Student: The site I'm looking at on this target is mostly greasy: strands and loops offering phenylalanines, leucines, an isoleucine and valines. But it also has exposed backbone and an arginine, Arg14, with another, Arg88, close by. How does a small helical protein satisfy all of that at once? The target is YvqF, a cell wall-active antibiotic response protein from Actinomycetes, and the binder is an 80-residue minibinder.

Target: MGFFSMSTTGSTSRHLALLGGLRRSGTWEVPPRLQVFAAVGGADLDLTQATLPPVTEITKISLVGGLRVRVPAHVRVEVEGFSLVGPRPSSPVGPAAGPDVPVVRLRAYGAFGGVAVVTS
Starting binder: SKFKKFKKLIKKYLKEFKEIVKENPDEKEKWKRFKKIVIKKFKEELKENKDDEEIAENIKELLKVIEEFDEDEEEEAEED

Here is the predicted structure of the unmutated complex.
């Protein structure tokens, strides 16, 4: 049994593991705040079929493992964070900010593994 | 500064995992496996990045944090 993914009711969902990252795809409801701490393992999140709030904040902290996020073209992605080694996309990605434009804010921290944003 | 923030975050979450391990003895093996995997990876990356002084020094600092975490919790003589 791995360490817990703990959901708090309301706005924050938290994944906490020593080994193993978080993978989400298909139809899922993205919490306003998603926190992924995986010492070995990152996060691979497909938001193209997901339900997004107006603003989503995804924080990933790991030693080994990156953050990969696939987003619809109409979603704005803003990236900040730190890695010793790994790719970092230009920020922002996607459309300009606006009242009808969902925003995904990525805060990624790690040693090995960066951030990849894939638009579809 | 960003590396110092990252170092603080890692220390915080390692401490949190250590508390969980105390409450769940079945997790002790995962704690040892995690350290072994990470230390091995960091040593390999250090060899690959020897010629980049800044990256190499940061890898060494993080490796020290990971290797010494269980031995001494008074690592408060922080450099940041």
């Amino acid at each position: 049994m791995g360490f817990f993914s703990m959901s708090t009711t309301g706005s924050t969902s938290r994944h906490l593991a020593l080994l193993g990252g978080l993978r989400r795809s298909g139809t899922w409801e993205v919490p306003p705040r998603l926190q992924v701490f995986a010492a070995v393992g990152g996060a691979d999140l497909d938001l193209t079929q997901a339900t997004l709030p107006p603003v989503t904040e995804i924080t990933k902290i790991s030693l080994v493992g990156g953050l990969r996020v696939r987003v619809p073209a109409h979603v704005r992605v803003e990236v900040e964070g730190f890695s010793l080694v790994g790719p970092r996309p230009s920020s922002p990605v996607g459309p300009a900010a606006g009242p009808d434009v969902p925003v995904v804010r990525l805060r990624a921290y790690g040693a090995f593994g960066g951030v990849a944003v894939v638009t579809s | 500064s960003k590396f110092k923030k990252f170092k603080k975050l890692i220390k915080k979450y390692l401490k949190e995992f250590k508390e969980i391990v105390k409450e769940n003895p079945d997790e002790k093996e995962k704690w040892k496996r995690f350290k072994k995997i990470v230390i091995k990876k960091f040593k390999e990356e250090l060899k690959e990045n020897k010629d980049d002084e800044e990256i190499a020094e940061n890898i060494k600092e993080l490796l020290k944090v990971i290797e010494e975490f269980d031995e001494d919790e008074e690592e408060e003589a922080e450099e940041d």

Tutor: Start with what touches what. Helix 1 of the binder lays Phe3, Phe6, Leu9, Ile10, Tyr13 and Phe17 along the target's greasy surface, while its Glu16 forms a salt bridge with the target's Arg14. Helix 2 adds Trp31, Phe34, Lys41 and Phe42, and helix 3 adds Ile59 and Ile66. All structures and binding outcomes here are computed, not measured, and only experiments could confirm them.

Student: Take leucine 9 to alanine, phenylalanine 42 to isoleucine and glutamate 45 to tyrosine. Assuming this variant were built, would it beat the baseline at binding the target?

Tutor: Probably not; it is predicted to fall far short. In the baseline, Leu9 touches the target's Ile61 and Tyr109, Phe42 covers Leu63, Ala111 and Phe112, and Glu45 rests on Phe112. The variant gives no binding arrangement reliable enough to read new contacts from. Lost bulk at 9 and 42 may contribute.

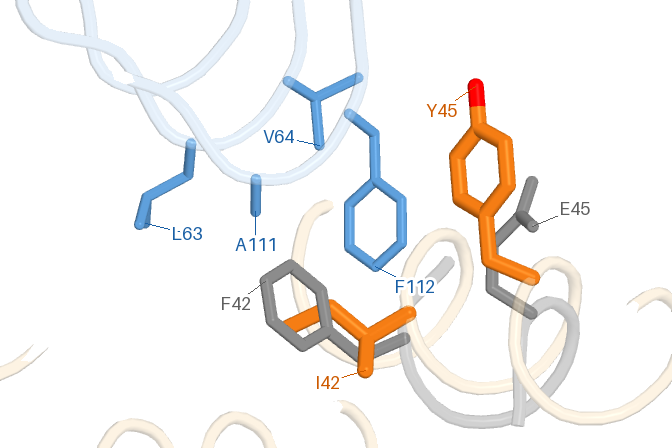
Phenylalanine 42 to isoleucine and glutamate 45 to tyrosine near the target's Leu63, Val64, Ala111 and Phe112 (old side chains gray, new ones orange, target blue). Each close-up shows one of several predicted models, with close polar atoms joined by dashes; the text goes by what most predictions agree on, which may be fewer bonds.

Student: How does changing phenylalanine 6 to tyrosine, with glutamate 45 to aspartate, alter affinity for the target?

Tutor: It probably lowers it, by a large predicted margin. Yet Tyr6 keeps Phe6's contacts with the target's Phe82, Tyr109, Gly110 and Ala111, and adds hydrogen bonds to the backbone of Ser62 and Ala111. Asp45 still touches Phe112. The one listed loss is Phe3's contact with Leu84, which hardly seems enough to explain the drop.

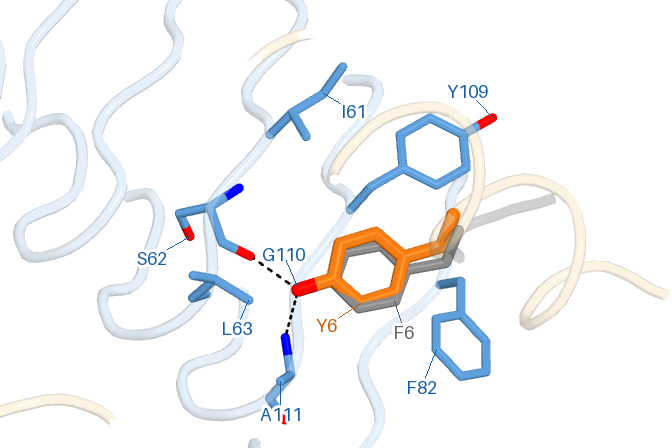
Phenylalanine 6 to tyrosine, beside the target's Ser62, Phe82, Tyr109, Gly110 and Ala111.

Student: Next, glutamate 16 to aspartate, valine 21 to leucine and isoleucine 66 to leucine. Relative to the baseline, would you expect binding to rise or fall?

Tutor: Fall, most likely, and a long way. Glu16 pairs with the target's Arg14 and rests on Leu16; Val21 touches Phe3, and Ile66 touches Leu63. The model finds no dependable pose for the variant. Aspartate keeps the charge but is shorter, so it may reach Arg14 less well.

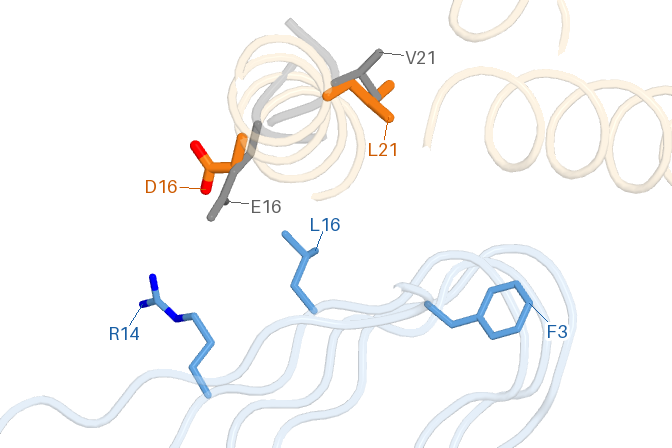
Glutamate 16 to aspartate and valine 21 to leucine, near the target's Phe3, Arg14 and Leu16.

Student: Suppose leucine 9 becomes methionine, tyrosine 13 becomes glutamate and isoleucine 59 becomes methionine. Would that variant outdo the baseline?

Tutor: Probably not; weaker binding is predicted. Met9 keeps the target's Ile61 and Tyr109, and Met59 keeps Phe112. Glu13 gains a salt bridge with Arg14 while still sitting against Phe37 and Ile61, where Tyr13 was. A charge beside those two greasy residues may cost more than the salt bridge returns.

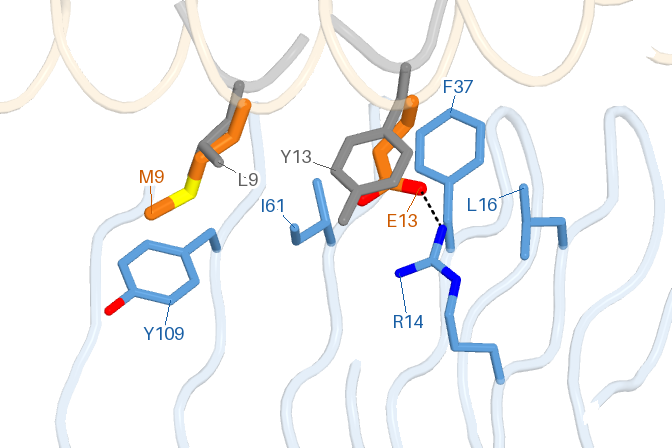
Tyrosine 13 to glutamate and leucine 9 to methionine, near the target's Arg14, Phe37, Ile61 and Tyr109.

Student: What happens to affinity with phenylalanine 3 to valine, leucine 9 to valine and glutamate 27 to arginine?

Tutor: It probably drops sharply. Phe3 covers the target's Phe82 and Leu84, Leu9 meets Ile61 and Tyr109, and Glu27 lies against the target's own Phe3. No trustworthy pose emerges for the variant. Two smaller side chains on helix 1 plausibly leave the greasy surface less well covered.

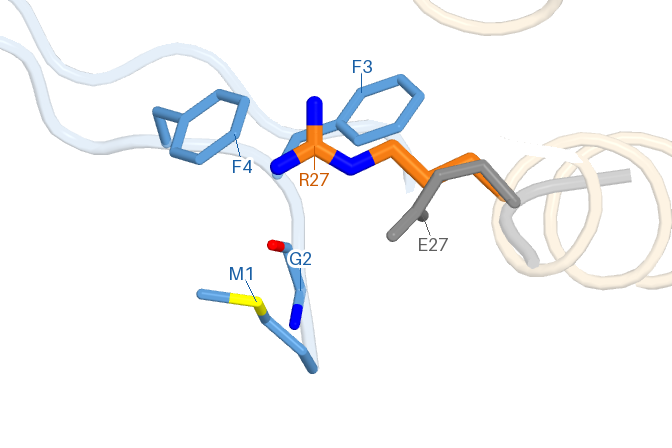
Glutamate 27 to arginine near the target's Gly2 and Phe3, with the variant laid onto the earlier design's pose.

Student: And phenylalanine 42 to asparagine, glutamate 45 to asparagine and isoleucine 66 to valine: does binding go up or down against the baseline?

Tutor: Down, most likely. Asn42 holds on to the target's Phe112 but loses Leu63 and Ala111. Asn45 still touches Phe112, and Val66 has only a faint contact with Leu63, though the binder's Leu62 now reaches that residue. A small polar side chain at 42 probably suits this greasy patch poorly.

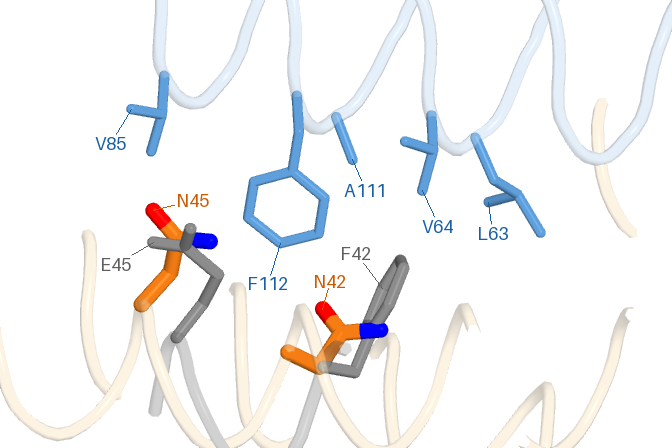
Phenylalanine 42 and glutamate 45, both to asparagine, near the target's Leu63, Ala111 and Phe112.

Student: Now lysine 2 to proline, leucine 9 to methionine and lysine 30 to glutamate. If built, would this one bind better than the baseline?

Tutor: Most likely, yes; the prediction improves, so all three changes carry forward. Pro2 keeps the target's Phe82 without placing a positive charge near Arg88. Met9 holds the same contacts as Leu9. Glu30 gives up Lys30's hydrogen bond to the backbone of Met1 but keeps Gly2 and adds Leu18 and Leu19. Relief from like charge at position 2 may help, though the three can't be separated.

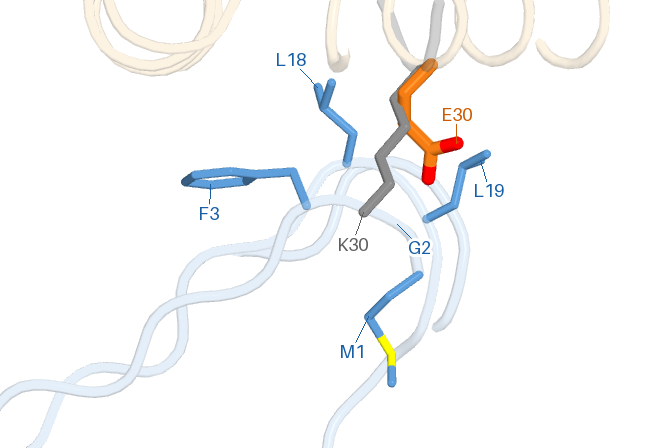
Lysine 30 to glutamate, near the target's Met1, Gly2, Leu18 and Leu19.

Student: From that new baseline, how do tryptophan 31 to isoleucine, lysine 41 to arginine and leucine 62 to glutamate affect affinity?

Tutor: They probably lower it severely. Trp31 touches the target's Leu18, Lys41 lies along Val64 and Phe112, and Leu62 meets Leu84. The variant has no reliable pose to compare. Putting a charge at 62, against a leucine, is one plausible problem.

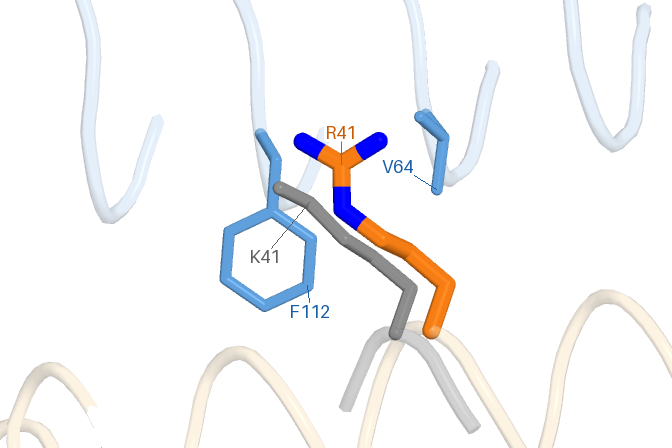
Lysine 41 to arginine, near the target's Val64 and Phe112.

Student: Consider phenylalanine 17 to methionine with tryptophan 31 to methionine. Should binding rise or fall relative to the baseline?

Tutor: Rise, most likely, so both methionines stay. Oddly, the contacts thin out: Met17 keeps the target's Phe3, Leu16 and Leu18 but loses Ala17, Met31 only grazes Leu18, and the binder's Phe34 lets go of Leu63. The contacts don't explain the predicted gain.

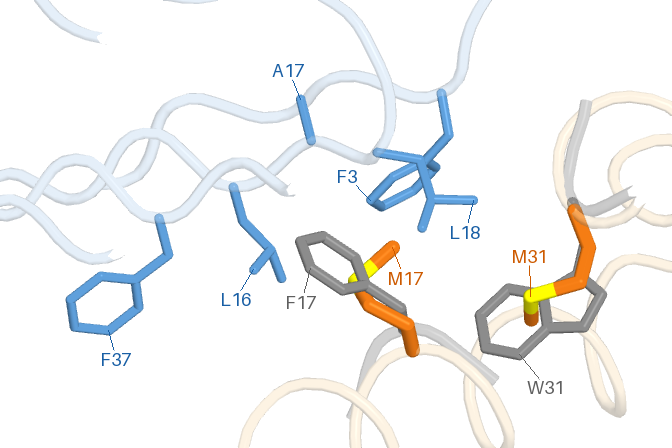
Phenylalanine 17 and tryptophan 31, both to methionine, near the target's Phe3, Leu16, Ala17 and Leu18.

Student: With those in place, try proline 2 to valine, methionine 17 to isoleucine and glutamate 45 to tyrosine. Better than the baseline?

Tutor: Probably not; it is expected to be far weaker. The new side chains keep the old contacts: Val2 with the target's Phe82, Ile17 with Phe3, Leu16 and Leu18, and Tyr45 with Phe112. The losses are on helix 2, where Glu27 drops its hydrogen bond to the backbone of Phe3 and Glu30 leaves Leu18 and Leu19. Weaker polar anchoring there may be part of it.

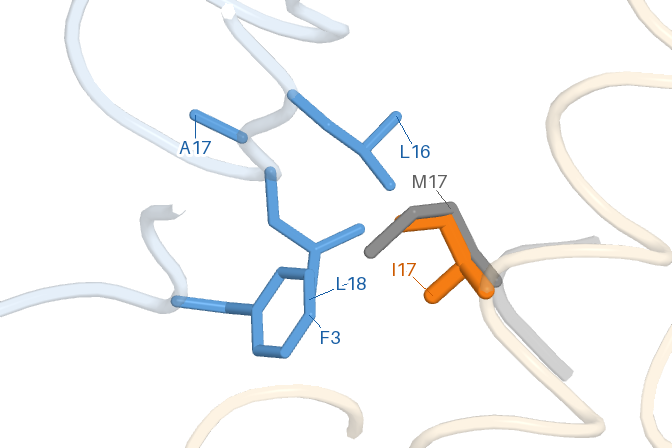
Methionine 17 to isoleucine, near the target's Phe3, Leu16 and Leu18.

Student: What would isoleucine 10 to leucine, glutamate 45 to isoleucine and isoleucine 59 to methionine do to affinity?

Tutor: Probably reduce it greatly. Leu10 still touches the target's Leu63 and Ile45 still touches Phe112, but Met59 trades Phe112 for Leu84. Elsewhere, Phe3 loses Leu84, Glu27 loses its backbone hydrogen bond to Phe3, and Glu30 loses Leu18. Greasy side chains replace one another here, so greasiness alone evidently isn't enough.

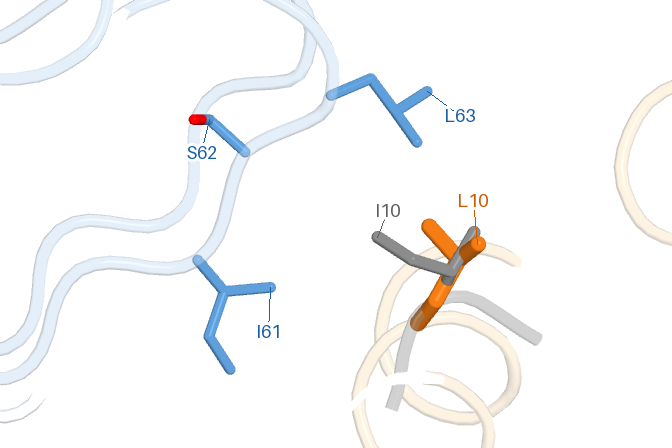
Isoleucine 10 to leucine, beside the target's Leu63.

Student: Phenylalanine 3 to tyrosine, methionine 9 to isoleucine and isoleucine 20 to methionine: up or down from the baseline?

Tutor: Down, most likely, and heavily. Tyr3 keeps the target's Phe82 but loses Leu84; Ile9 keeps Ile61 but loses Tyr109. Met20 holds Phe3 and adds Leu16, and Phe34 picks up Leu63. The added polarity at position 3 may sit badly in a greasy spot.

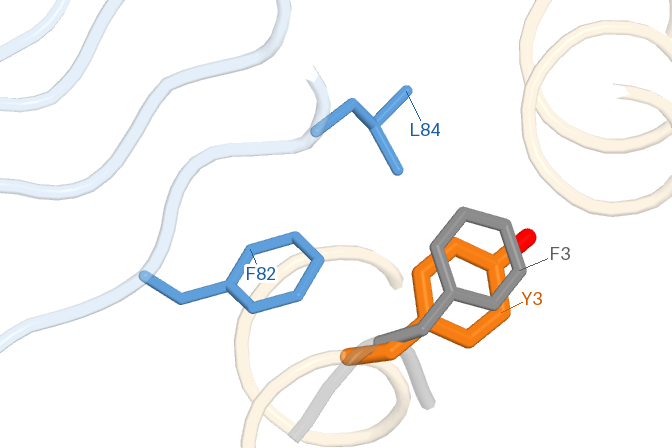
Phenylalanine 3 to tyrosine, near the target's Phe82 and Leu84.

Student: If lysine 5 became asparagine, phenylalanine 6 leucine and phenylalanine 42 alanine, would the result surpass the baseline?

Tutor: Probably not; a large predicted loss follows. Leu6 no longer touches the target's Tyr109, and Ala42 keeps Phe112 but loses Leu63 and Ala111. Lys5 had only a glancing contact with Tyr109, and Asn5 has none that lasts. Replacing two aromatic rings with smaller groups likely costs coverage.

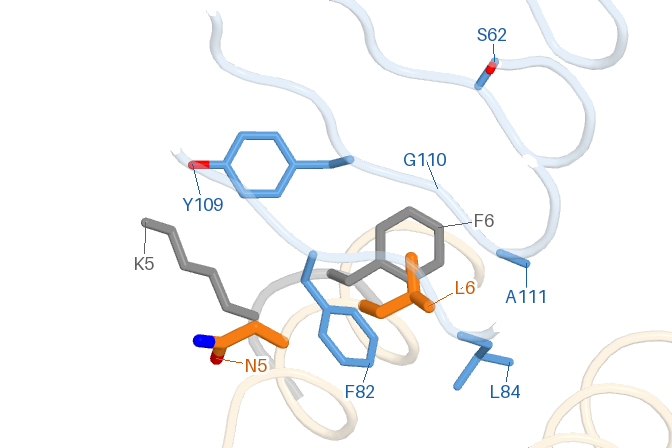
Phenylalanine 6 to leucine and lysine 5 to asparagine, near the target's Phe82, Tyr109, Gly110 and Ala111.

Student: How would proline 2 to glutamate, lysine 22 to isoleucine and glutamate 30 to glutamine shift affinity?

Tutor: Probably downward. Glu2 still touches the target's Phe82, and position 22 has no steady target contact either way. Gln30 keeps Gly2 but loses Leu18 and Leu19, and Glu27's hydrogen bond to the backbone of Phe3 goes too. Losing the charge at 30 may matter, but it isn't isolated.

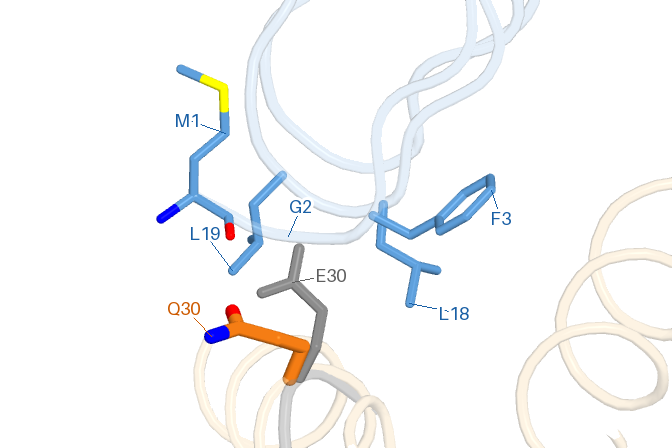
Glutamate 30 to glutamine, near the target's Gly2, Leu18 and Leu19.

Student: Phenylalanine 6 to tyrosine comes up again, now with glutamate 27 to methionine and aspartate 72 to alanine. Relative to the baseline, which way should binding go?

Tutor: Up, most likely, and all three changes are kept. Tyr6 again holds Phe6's contacts and adds hydrogen bonds to the backbone of the target's Ser62 and Ala111. Met27 gives up Glu27's hydrogen bond to Phe3's backbone but still lies against that residue, where a greasy side chain plausibly fits. Position 72 has no steady target contact. Tyr6 made the same contacts in the earlier, weaker variant, so its value seems to depend on the company it keeps.

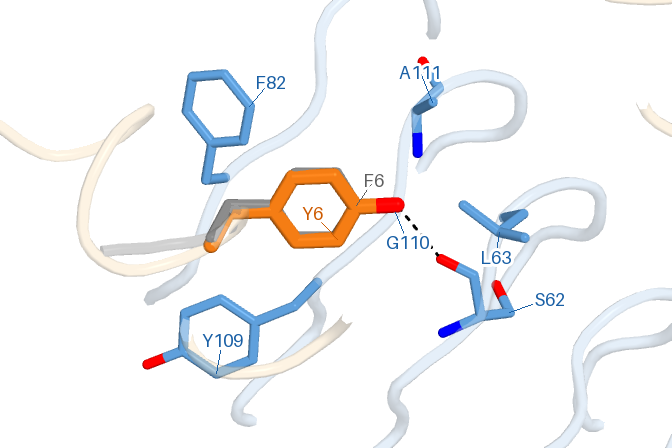
Phenylalanine 6 to tyrosine in the later background, near the target's Ser62, Phe82, Tyr109, Gly110 and Ala111.

Student: On top of that, phenylalanine 3 to arginine, lysine 41 to valine and phenylalanine 42 to methionine. Would it beat the baseline?

Tutor: Probably not; it is predicted to be much weaker. Phe3 covers the target's Phe82 and Leu84, Lys41 touches Val64 and Phe112, and Phe42 covers Leu63, Ala111 and Phe112. The variant yields no pose worth interpreting. A positive charge at 3, against greasy residues, is a likely liability.

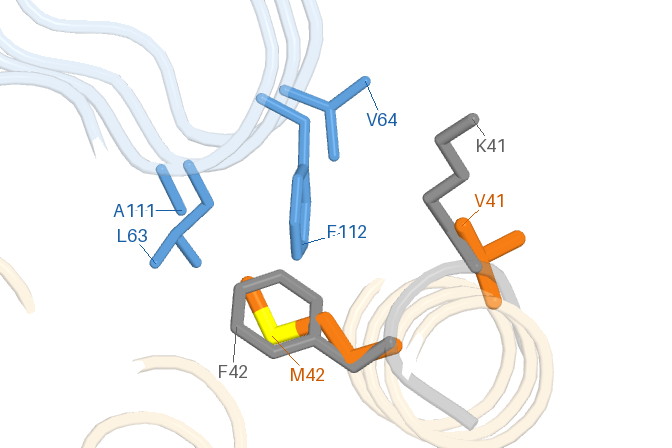
Phenylalanine 42 to methionine and lysine 41 to valine near the target's Leu63, Val64, Ala111 and Phe112, with the variant laid onto the earlier design's pose.

Student: What about methionine 17 to leucine and glutamate 30 to glutamine: what happens to affinity?

Tutor: It probably falls steeply. In the baseline, Met17 touches the target's Leu16, Ala17 and Leu18. Glu30 touches Gly2, Phe3, Leu18 and Leu19, and hydrogen-bonds to the backbone of Phe3 and Leu19. The variant has no dependable pose. Glutamine is polar but uncharged, which may weaken that anchoring.

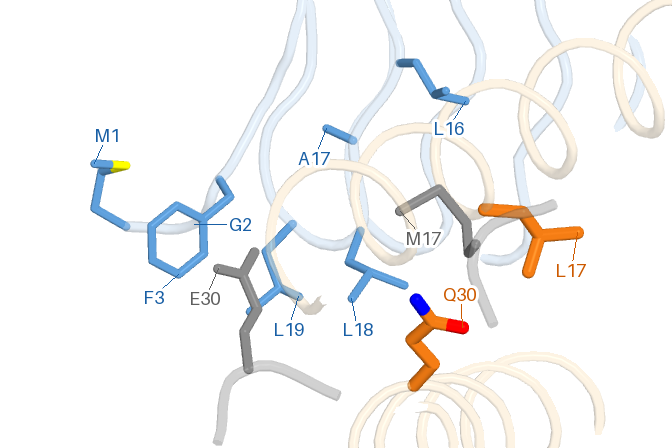
Glutamate 30 to glutamine and methionine 17 to leucine near the target's Phe3, Leu16, Leu18 and Leu19, with the variant laid onto the earlier design's pose.

Student: And methionine 9 to tryptophan, glutamate 30 to phenylalanine and lysine 41 to valine: a rise or a fall?

Tutor: A fall, most likely, and a large one. The binder settles in a different pose. Trp9 merely brushes the target's Ala111, Phe30 meets Phe3 and Leu16 without Glu30's backbone hydrogen bonds, and Val41 touches Leu63 instead of Val64 and Phe112. Tryptophan's bulk may not fit where Met9 sat.

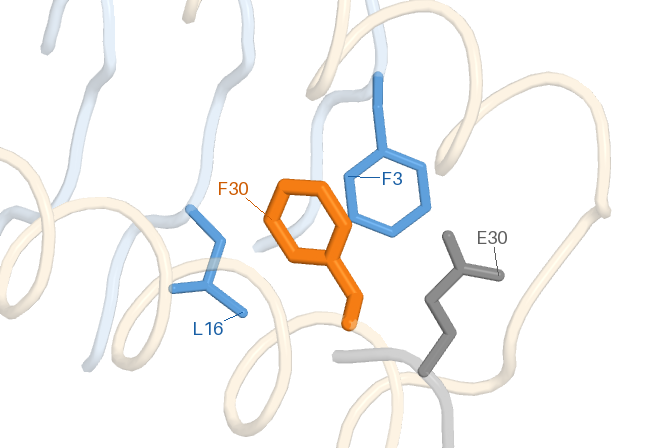
Glutamate 30 to phenylalanine, near the target's Phe3 and Leu16, with the old binder laid onto the new pose.

Student: So which design stands as the overall best?

Tutor: The one carrying Pro2, Tyr6, Met9, Met17, Met27, Glu30, Met31 and Ala72. It is predicted to bind far better than the starting design, with a confident modelled interface.

Final binder: SPFKKYKKMIKKYLKEMKEIVKENPDMKEEMKRFKKIVIKKFKEELKENKDDEEIAENIKELLKVIEEFDEAEEEEAEED

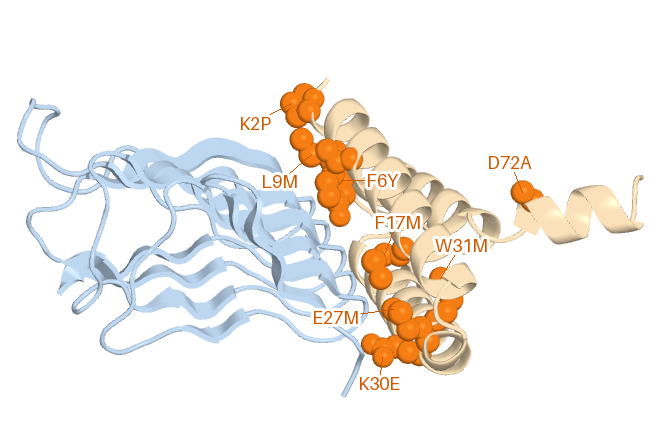
The whole final complex, target pale blue and binder pale orange, with the side chains that differ from the start as orange spheres.

Student: What, then, does this target want from a binder?

Tutor: The predictions favor a greasy helix 1 with a few well-placed polar groups. Keep phenylalanine at 3, against the target's Phe82 and Leu84; valine, tyrosine and arginine all appear in weaker variants. At 6, favor an aromatic, with tyrosine best in the final background. At 9, methionine serves well, while alanine, valine, isoleucine and tryptophan all come with losses. Keep Ile10 and Tyr13, and keep Glu16 for Arg14.

At 17, methionine is favored over phenylalanine, isoleucine or leucine, though the contacts don't show why. On helix 2, methionine suits 27 and 31, and glutamate suits 30, where it reaches the backbone of Phe3 and Leu19. Keep Lys41, Glu45 and above all Phe42: isoleucine, asparagine, alanine and methionine there all accompany weaker predictions. On helix 3, Ile59 and Ile66 are best left alone.

Avoid lysine at 2, near Arg88, charges set against greasy residues, and shrinking the large side chains. Hold all this with some doubt: every change was tried alongside others, so no single one has proved its worth alone.